User: The target is the protein component of ribonuclease P from Proteinivorax: MANFLPLKKDSEFRHIYKVGFSKATKHLVVYCIKNDDNNRLPRIGFVASKKIGNAVVRNRYRRLMKEALKTVNEFSGYDLIVLARPRIVKADFKTICKDVNFLLKRQNIFR

The starting nanobody is: QVQLQESGGGLVQPGGSLRLSCAASGTDFDIDELGWYRQAPGKERELVASILFGDITDYAESVEGRFTISRDNVKNTLYLQMNSLKPEDTAMYYCRDNFDDSWGQGTQVTVSS

The two are predicted to dock like this:
Amino acid sequence: MANFLPLKKDSEFRHIYKVGFSKATKHLVVYCIKNDDNNRLPRIGFVASKKIGNAVVRNRYRRLMKEALKTVNEFSGYDLIVLARPRIVKADFKTICKDVNFLLKRQNIFR
Amino acid sequence: QVQLQESGGGLVQPGGSLRLSCAASGTDFDIDELGWYRQAPGKERELVASILFGDITDYAESVEGRFTISRDNVKNTLYLQMNSLKPEDTAMYYCRDNFDDSWGQGTQVTVSS
């Protein structure tokens, strides 16, 4: 079970978007940046744009992405943004979990 | 399936301007990382400009201040405005959707006196 803290400041999001590494599936994108202190908790942001749906729908998919990431224990040393793409609304939770795990492996985060 | 088609290339004198367009379909246009790349003869393809989620832009040092990347999310069209063109800018220019690893066919830009 991974413990992590939220990204809060817009500047933190913009930094990761600009300098971080990203990989995507048709349902979501993971941005990652290696943090300076591998011993601190990862900071994670979950983002769903207005194209996903209304506020209720966006909150649902942010929560699903968060729960999917909690099933992964092996991303210490990284800060992440998990961004929903519009097609996520056609995916079930199992698919979201599979995508999150796949993308972390592709970025060599998973050990 | 993502389809990208560039246009707007041509022959121009040094100091001139061109505007490249890339019509896109099948992409999450406003979310995806989109970019312009170029390849001169005998050289590797290099990033020229990119536009990210939240309209964050980035430019190669060699074009910063002269080129501007932008997009029109209604028309699903990516643009590259190229001003103060130099012979060194001569290359085939490609647009790319980095999340789908999709490339256009390219449009030739030739800067020659």
């Amino acid at each position: 079970m991974a413990n992590f803290l939220p990204l809060k400041k817009d500047s933190e999001f913009r930094h990761i978007y600009k300098v971080g590494f990203s990989k995507a599936t048709k349902h979501l994108v993971v941005y990652c940046i290696k943090n300076d202190d591998n011993n601190r908790l990862p900071r994670i942001g979950f983002v769903a744009s207005k194209k996903i749906g209304n506020a209720v729908v966006r909150n649902r998919y942010r929560r699903l992405m968060k729960e999917a990431l909690k099933t992964v224990n092996e991303f210490s040393g990284y800060d992440l943004i998990v961004l929903a793409r519009p097609r996520i609304v056609k995916a079930d939770f199992k698919t979201i979990c599979k995508d999150v795990n796949f993308l972390l492996k592709r970025q060599n985060i998973f050990r | 399936q993502v389809q990208l088609q560039e246009s707007g290339g041509g022959l121009v004198q040094p100091g001139g301007s061109l505007r490249l367009s890339c019509a896109a379909s099948g992409t999450d246009f406003d979310i995806d990382e989109l970019g312009w790349y170029r390849q001169a003869p005998g050289k590797e393809r290099e990033l020229v400009a990119s536009i990210l989620f939240g309209d964050i832009t980035d430019y190669a040092e060699s074009v910063e201040g002269r080129f501007t990347i932008s997009r029109d999310n209604v028309k699903n069209t990516l643009y590259l405005q190229m001003n103060s063109l130099k012979p060194e800018d001569t290359a085939m220019y490609y647009c790319r959707d980095n999340f789908d690893d999709s490339w256009g066919q390219g449009t030739q830009v030739t800067v020659s006196s």

Where do they meet?

Expert: The target's site combines helix residues R14, Y17, K18, K51 and P86, strand residues S22, A24, V29, Y31, V47 and L83, and loop residues including R85. All structures and outcomes here are computed, not measured. Numbering is sequential along each chain rather than by an antibody scheme.

User: The first step makes the nanobody replacements D30->N, I31->V, E33->I and D100->F. On the target, D30 pairs with K51, I31 packs against L83 and P86, E33 grazes S22, and D100 pairs with R85. What happens?

Expert: Predicted affinity decreases sharply, and no reliable pose emerges. Removing acids that face a basic surface may be responsible.

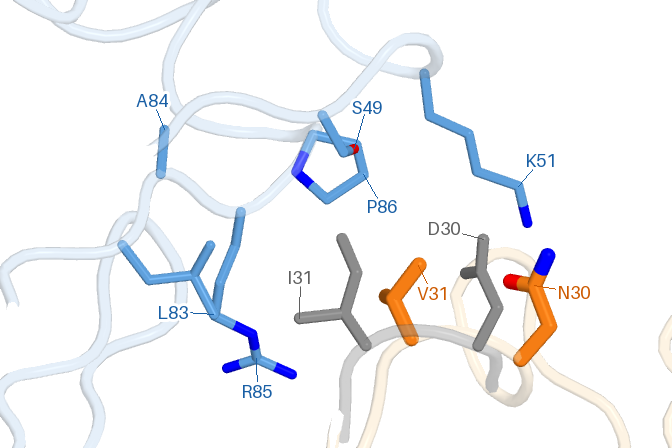
I31->V and D30->N overlaid on the earlier pose near target K51, L83 and P86, with old side chains gray, new ones orange and target residues blue. The close-ups each come from a single predicted structure, whose polar contacts are dashed; a bond that most other predictions lack is treated as absent in the text.

User: What about E33->S, F53->T, G54->E and F99->N? F53 rests on target Y17, V47 and L83, and F99 on A24 and V29. E33 and G54 only brush S22 and R14, respectively.

Expert: This is expected to be a much weaker binder, with no dependable placement. Small polar groups probably cover those hydrophobic patches poorly.

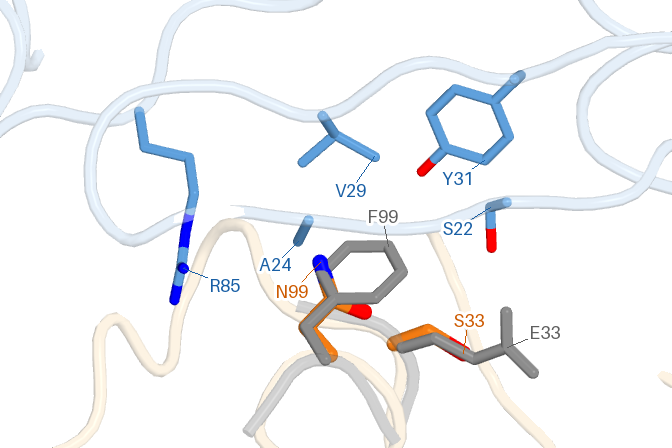
F99->N and E33->S overlaid on the earlier pose near target S22, A24 and V29.

User: And F53->Y with D58->R? F53 fills that Y17 patch, while D58 hardly reaches target K18.

Expert: Predicted affinity increases greatly, making this the incumbent, the best design so far and the base for further replacements. Y53 keeps the ring's contacts and adds target S49. R58 hydrogen-bonds to the backbone of target Y17, K18 and G20, plausibly because its long side chain reaches carbonyls at the helix end. Nanobody L52 and T57 also gain contacts. Neither replacement is tested alone.

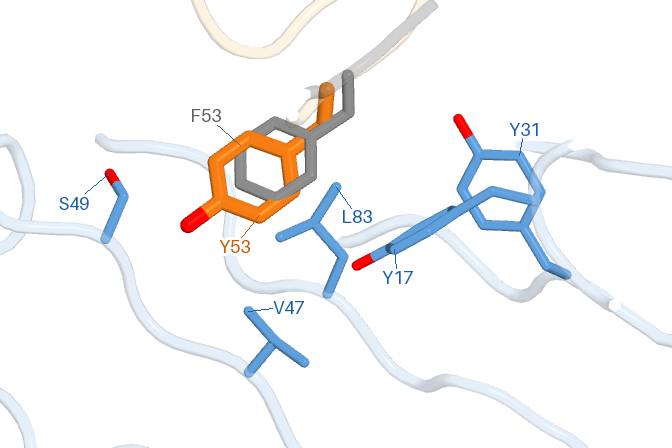
F53->Y beside target Y17, V47, S49 and L83.

User: Next come E33->Y, L52->I, I56->M and D100->M. E33 skims target S22 and Y31, L52 leans on Y17 and Y31, I56 lies against R14, Y17 and K18, and D100 pairs with R85.

Expert: These are predicted to destabilize the complex severely. M56 keeps its neighbors, but I52 loses target Y31, M100 scarcely meets R85, and nanobody T57 loses its backbone hydrogen bond to K18. The damage may be spread across several loops.

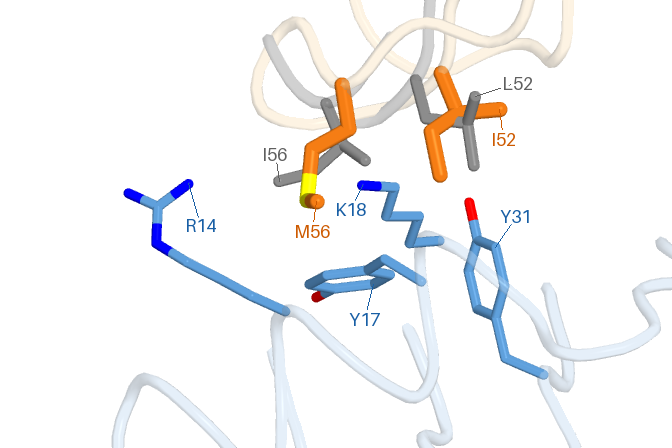
I56->M and L52->I beside target R14, Y17, K18 and Y31.

User: How do E33->K and I56->Q fare? E33 lies lightly by target S22 and Y31, and I56 against R14, Y17 and K18.

Expert: Predicted affinity decreases steeply, and the pose is uncertain. Lysine may be unwelcome near a basic target, though its effect is not isolated.

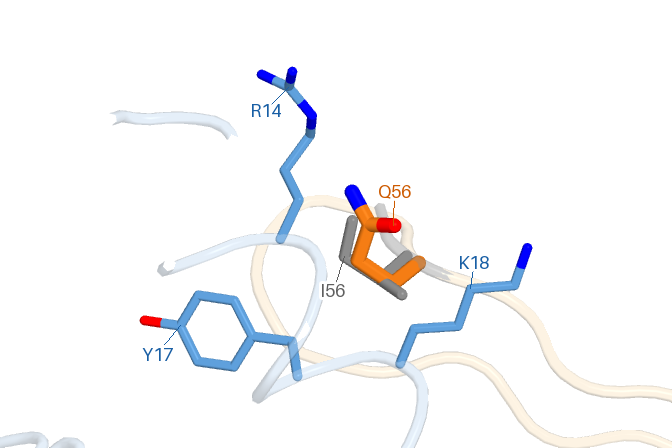
I56->Q beside target R14, Y17 and K18.

User: Consider D28->L, I31->A, T57->D and R58->G. D28 touches target R85 and P86, I31 touches L83 and P86, T57 bonds to K18, and R58 to the backbone around it.

Expert: The variant is expected to bind far more weakly and has no credible pose. It plausibly gives up a salt bridge, hydrophobic packing and hydrogen bonds together.

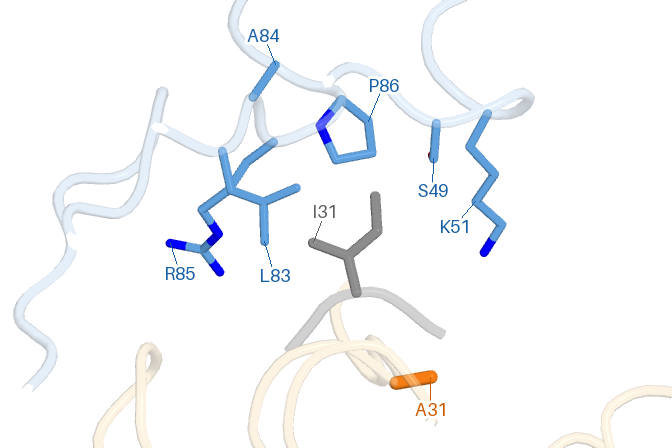
I31->A overlaid on the earlier pose near target L83 and P86.

User: What if I56->Q accompanies D100->N? I56 packs along the target's R14 to K18 stretch, and D100 forms a salt bridge with R85.

Expert: Predicted affinity decreases. Q56 retains the same neighbors, N100 holds R85 by a neutral hydrogen bond, and nanobody L52 slips off target Y17. The lost charge pairing or packing could contribute.

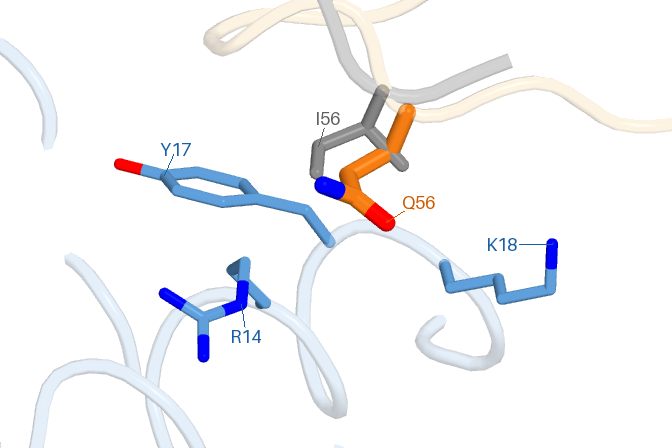
I56->Q among target R14, Y17 and K18.

User: Take F29->Y, D32->L, L52->M and R58->H. F29 grazes target K51, D32 pairs with R85, L52 contacts Y17 and Y31, and R58 bonds to the backbone of Y17, K18 and G20.

Expert: They are predicted to destabilize the complex greatly. H58 makes no lasting contact, M52 only brushes the target, and L32 packs against L83 and R85. Nanobody D28 also loses its R85 salt bridge, so anchors at both ends of the site seem to loosen.

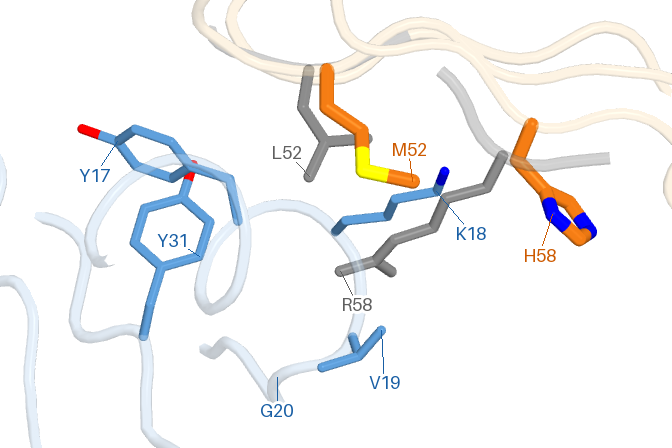
R58->H and L52->M near target Y17, K18, G20 and Y31.

User: What about E33->K, at the edge of target S22 and Y31, with R58->N, where arginine holds the Y17, K18 and G20 backbone?

Expert: This is expected to be a weaker binder. K33 just grazes S22, and N58 bonds only to the K18 backbone. Asparagine may be too short for arginine's job, although the charge reversal could also matter.

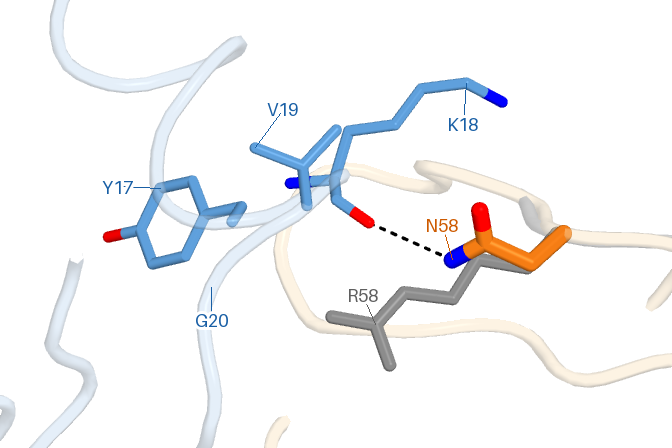
R58->N beside target Y17, K18 and G20.

User: And F99->V with D100->Y? F99 now covers target S22, A24 and V29, while D100 pairs with R85.

Expert: Predicted affinity decreases substantially. V99 touches A24 and R85 but misses S22 and V29. Y100 packs and hydrogen-bonds with R85, which apparently fails to make up for the missing ring and charge.

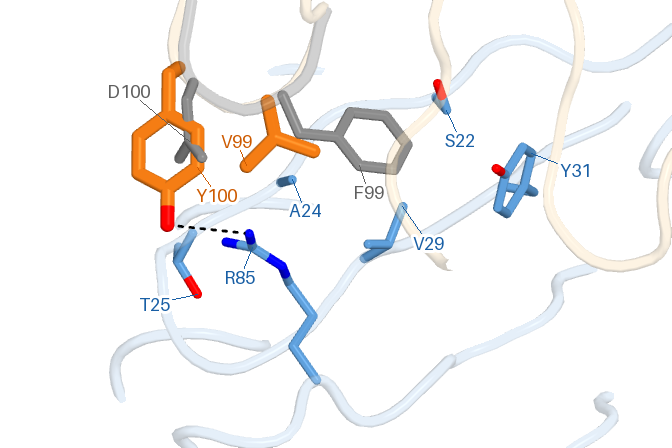
F99->V and D100->Y near target A24, V29 and R85.

User: Suppose Y53->F joins F99->G. Y53 contacts target Y17, V47, S49 and L83, and F99 contacts S22, A24 and V29.

Expert: The pair is predicted to destabilize the complex markedly. F53 keeps all those neighbors, whereas G99 offers only a backbone hydrogen bond to R85. That points toward the lost ring at 99, without proving it.

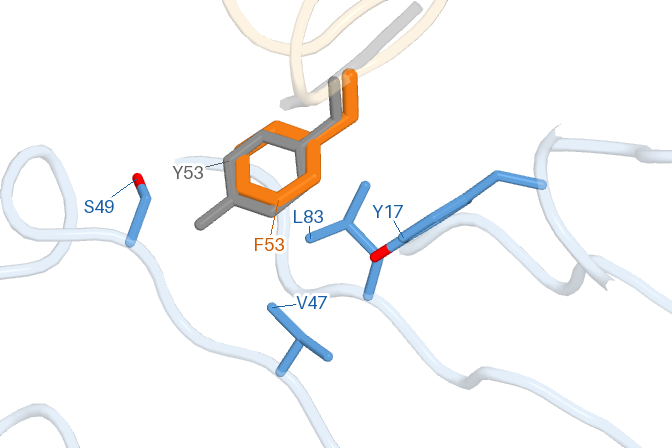
Y53->F beside target Y17, V47, S49 and L83.

User: How about D32->E, E33->W, Y53->T and T57->W? D32 pairs with target R85, E33 skims S22 and Y31, Y53 fills the Y17 patch, and T57 bonds to K18.

Expert: Expect a much weaker binder, with no trustworthy pose. Threonine probably underfills the patch, and the tryptophans may crowd the interface.

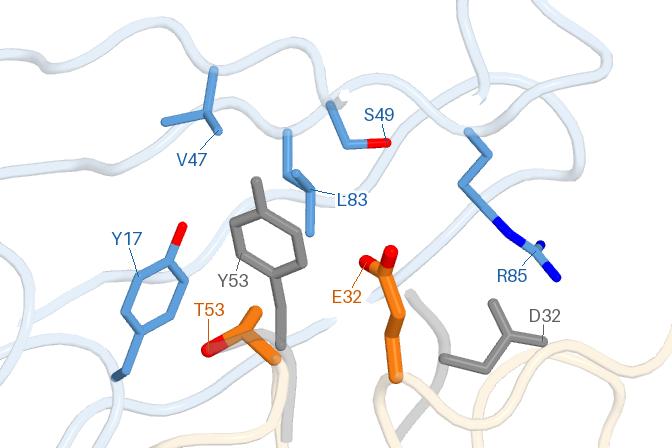
Y53->T and D32->E overlaid on the earlier pose near target Y17, L83 and R85.

User: Then D30->N, D32->E, L52->I and D100->S? D30 pairs with target K51, D32 and D100 with R85, and L52 touches Y17 and Y31.

Expert: Predicted affinity decreases heavily, and the placement is unresolved. Each replacement looks mild, but together they disturb much of the charge pairing, a possible cause.

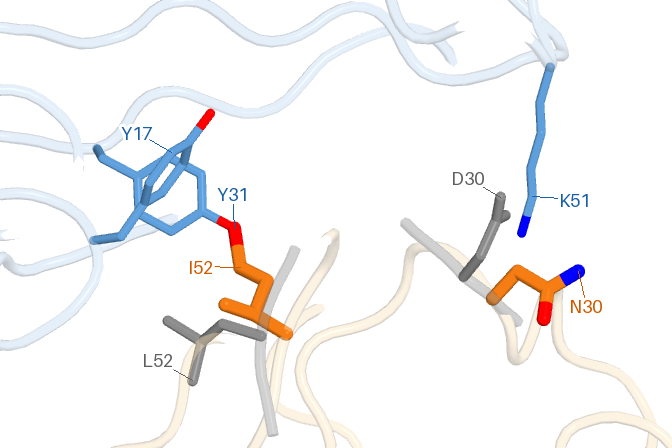
L52->I and D30->N near target Y17, Y31 and K51.

User: What do L52->A and T57->D do? L52 rests on target Y17 and Y31, and T57 makes a backbone hydrogen bond to K18.

Expert: Predicted affinity is essentially unchanged, so the incumbent stays. A52 barely meets the tyrosines, while D57 keeps the hydrogen bond and adds a salt bridge with K18. The effects may cancel, or both may be small.

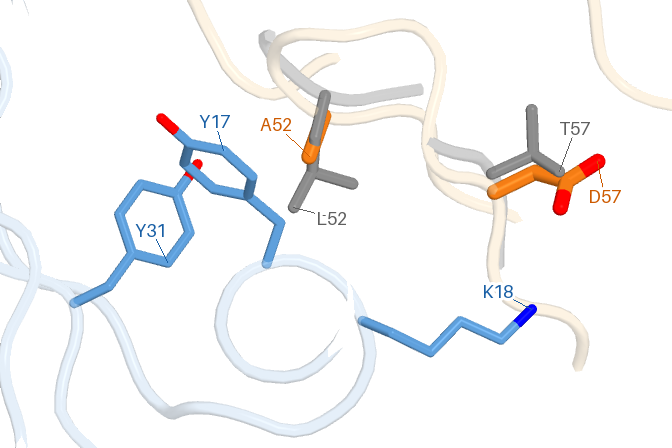
L52->A and T57->D beside target Y17, K18 and Y31.

User: Now D28->V, I31->M, L52->S and R58->W. D28 contacts target R85 and P86, I31 contacts L83 and P86, L52 the two tyrosines, and R58 the backbone around K18.

Expert: These are predicted to destabilize the complex strongly, leaving no convincing pose. Valine cannot form a salt bridge, and tryptophan is unlikely to reproduce arginine's hydrogen bonds.

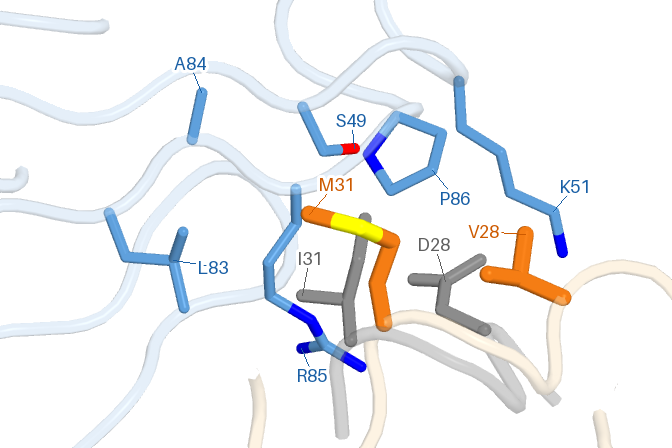
I31->M and D28->V overlaid on the earlier pose near target L83, R85 and P86.

User: What about D30->E, L52->A, I56->Q and D100->N? D30 pairs with target K51, L52 touches Y17 and Y31, I56 touches R14, Y17 and K18, and D100 pairs with R85.

Expert: This is expected to be a stronger binder and becomes the incumbent. E30 packs against K51 without the salt bridge, A52 touches Y31, Q56 keeps its neighbors, and N100 hydrogen-bonds to R85. The contacts do not explain the gain. Since I56->Q with D100->N lowers predicted affinity without the other two, context evidently matters.

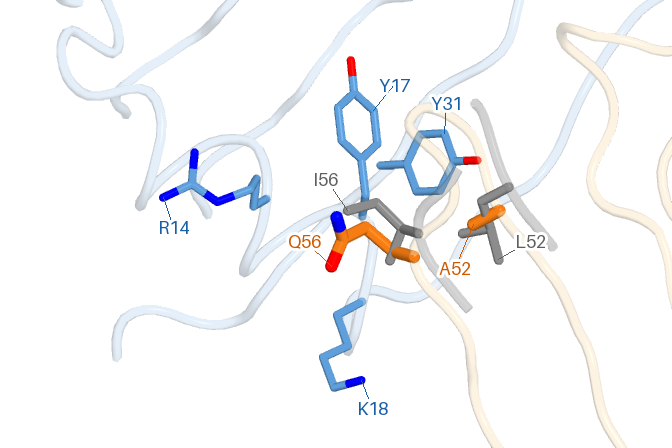
I56->Q and L52->A near target R14, Y17, K18 and Y31.

User: From there, how do E30->D, I31->V, T57->S and F99->L fare? E30 touches target K51, I31 spans L83, R85 and P86, T57 bonds to K18, and F99 covers S22, A24 and V29.

Expert: Predicted affinity decreases sharply. D30 regains the K51 salt bridge, but V31 keeps only L83, S57 loses its hydrogen bond, and L99 loses S22. The smaller side chains likely fit less snugly.

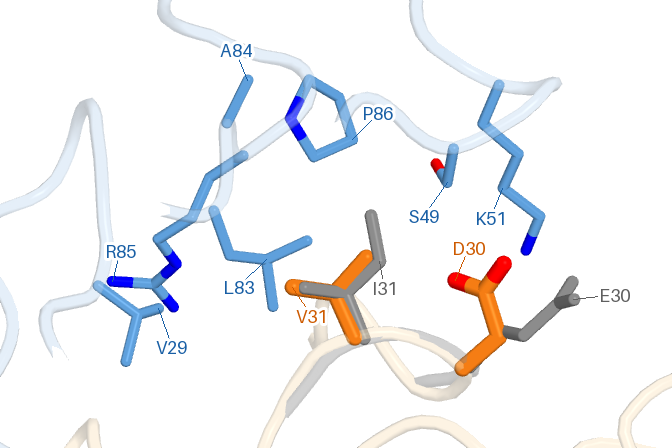
I31->V and E30->D near target K51, L83, R85 and P86.

User: And D28->G, Q56->H, F99->P and N100->W? D28 holds target R85 and P86, Q56 lies along R14, Y17 and K18, F99 covers S22, A24 and V29, and N100 bonds to R85.

Expert: The result is expected to be a far weaker binder. P99 gains a backbone hydrogen bond with target A24, and W100 packs against T25, K26 and R85. However, G28 loses the salt bridge, H56 and T57 lose their hold on K18, and P99 misses V29. The new contacts apparently cannot compensate.

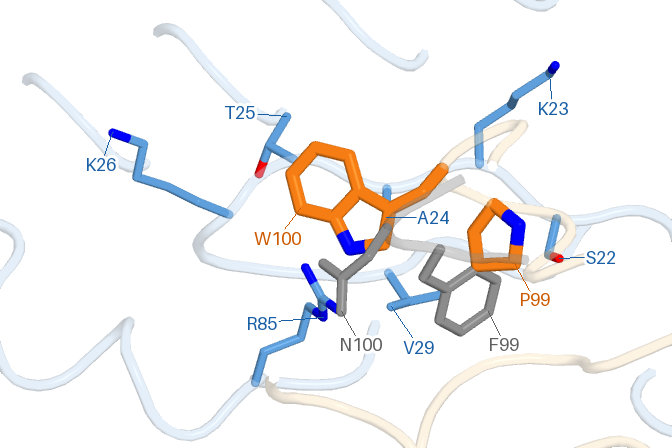
F99->P and N100->W near target A24, T25, K26, V29 and R85.

User: What about D28->I and R58->I? D28 engages target R85 and P86, while R58 bonds to the K18 and G20 backbone and rests on V19.

Expert: They are predicted to destabilize the complex greatly, with no reliable pose. Isoleucine's side chain offers neither charge nor hydrogen bonds, probably releasing both anchors.

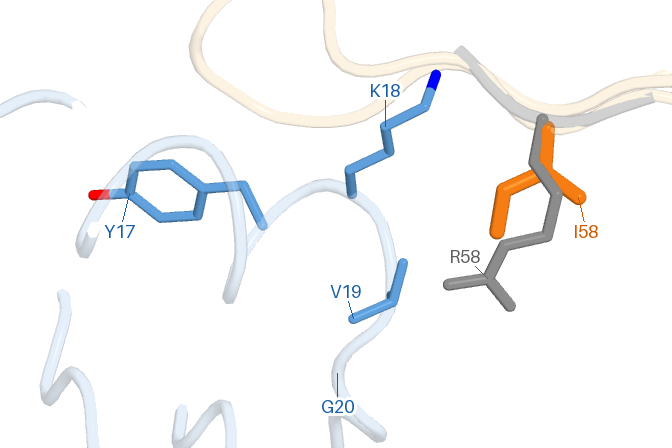
R58->I overlaid on the earlier pose near target K18, V19 and G20.

User: Which design is best overall, and what does this target want?

Expert: The incumbent, carrying D30->E, L52->A, F53->Y, I56->Q, D58->R and D100->N, has a confidently modelled interface and is expected to be a much stronger binder than the start: QVQLQESGGGLVQPGGSLRLSCAASGTDFEIDELGWYRQAPGKERELVASIAYGDQTRYAESVEGRFTISRDNVKNTLYLQMNSLKPEDTAMYYCRDNFNDSWGQGTQVTVSS

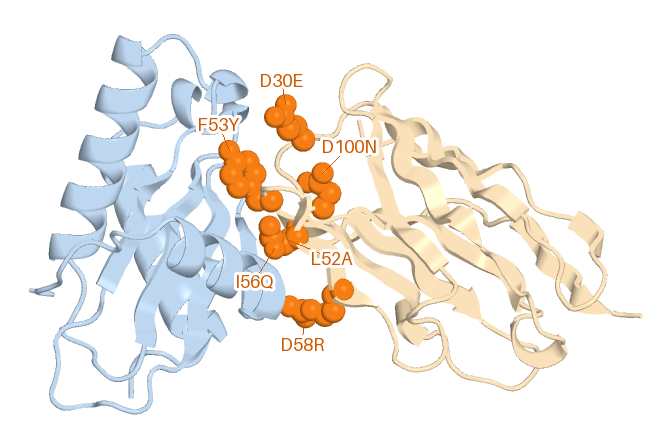
The whole final complex, with the target pale blue, the nanobody pale orange and side chains that differ from the start as orange spheres.

The predictions favor aromatic rings at nanobody 53, against target Y17, V47 and L83, and at 99, over A24 and V29. They favor isoleucine at 31 against L83 and P86, aspartates at 28 and 32 facing R85, and arginine at 58 reaching the K18 and G20 backbone, beside a backbone hydrogen bond from 57 to K18. Positions 30, 52, 56 and 100 accept some change in the right combination.

They disfavor shrinking the hydrophobic anchors, replacing R58, or stripping away several acids together. Every step combines replacements, so these preferences remain inferences about individual positions.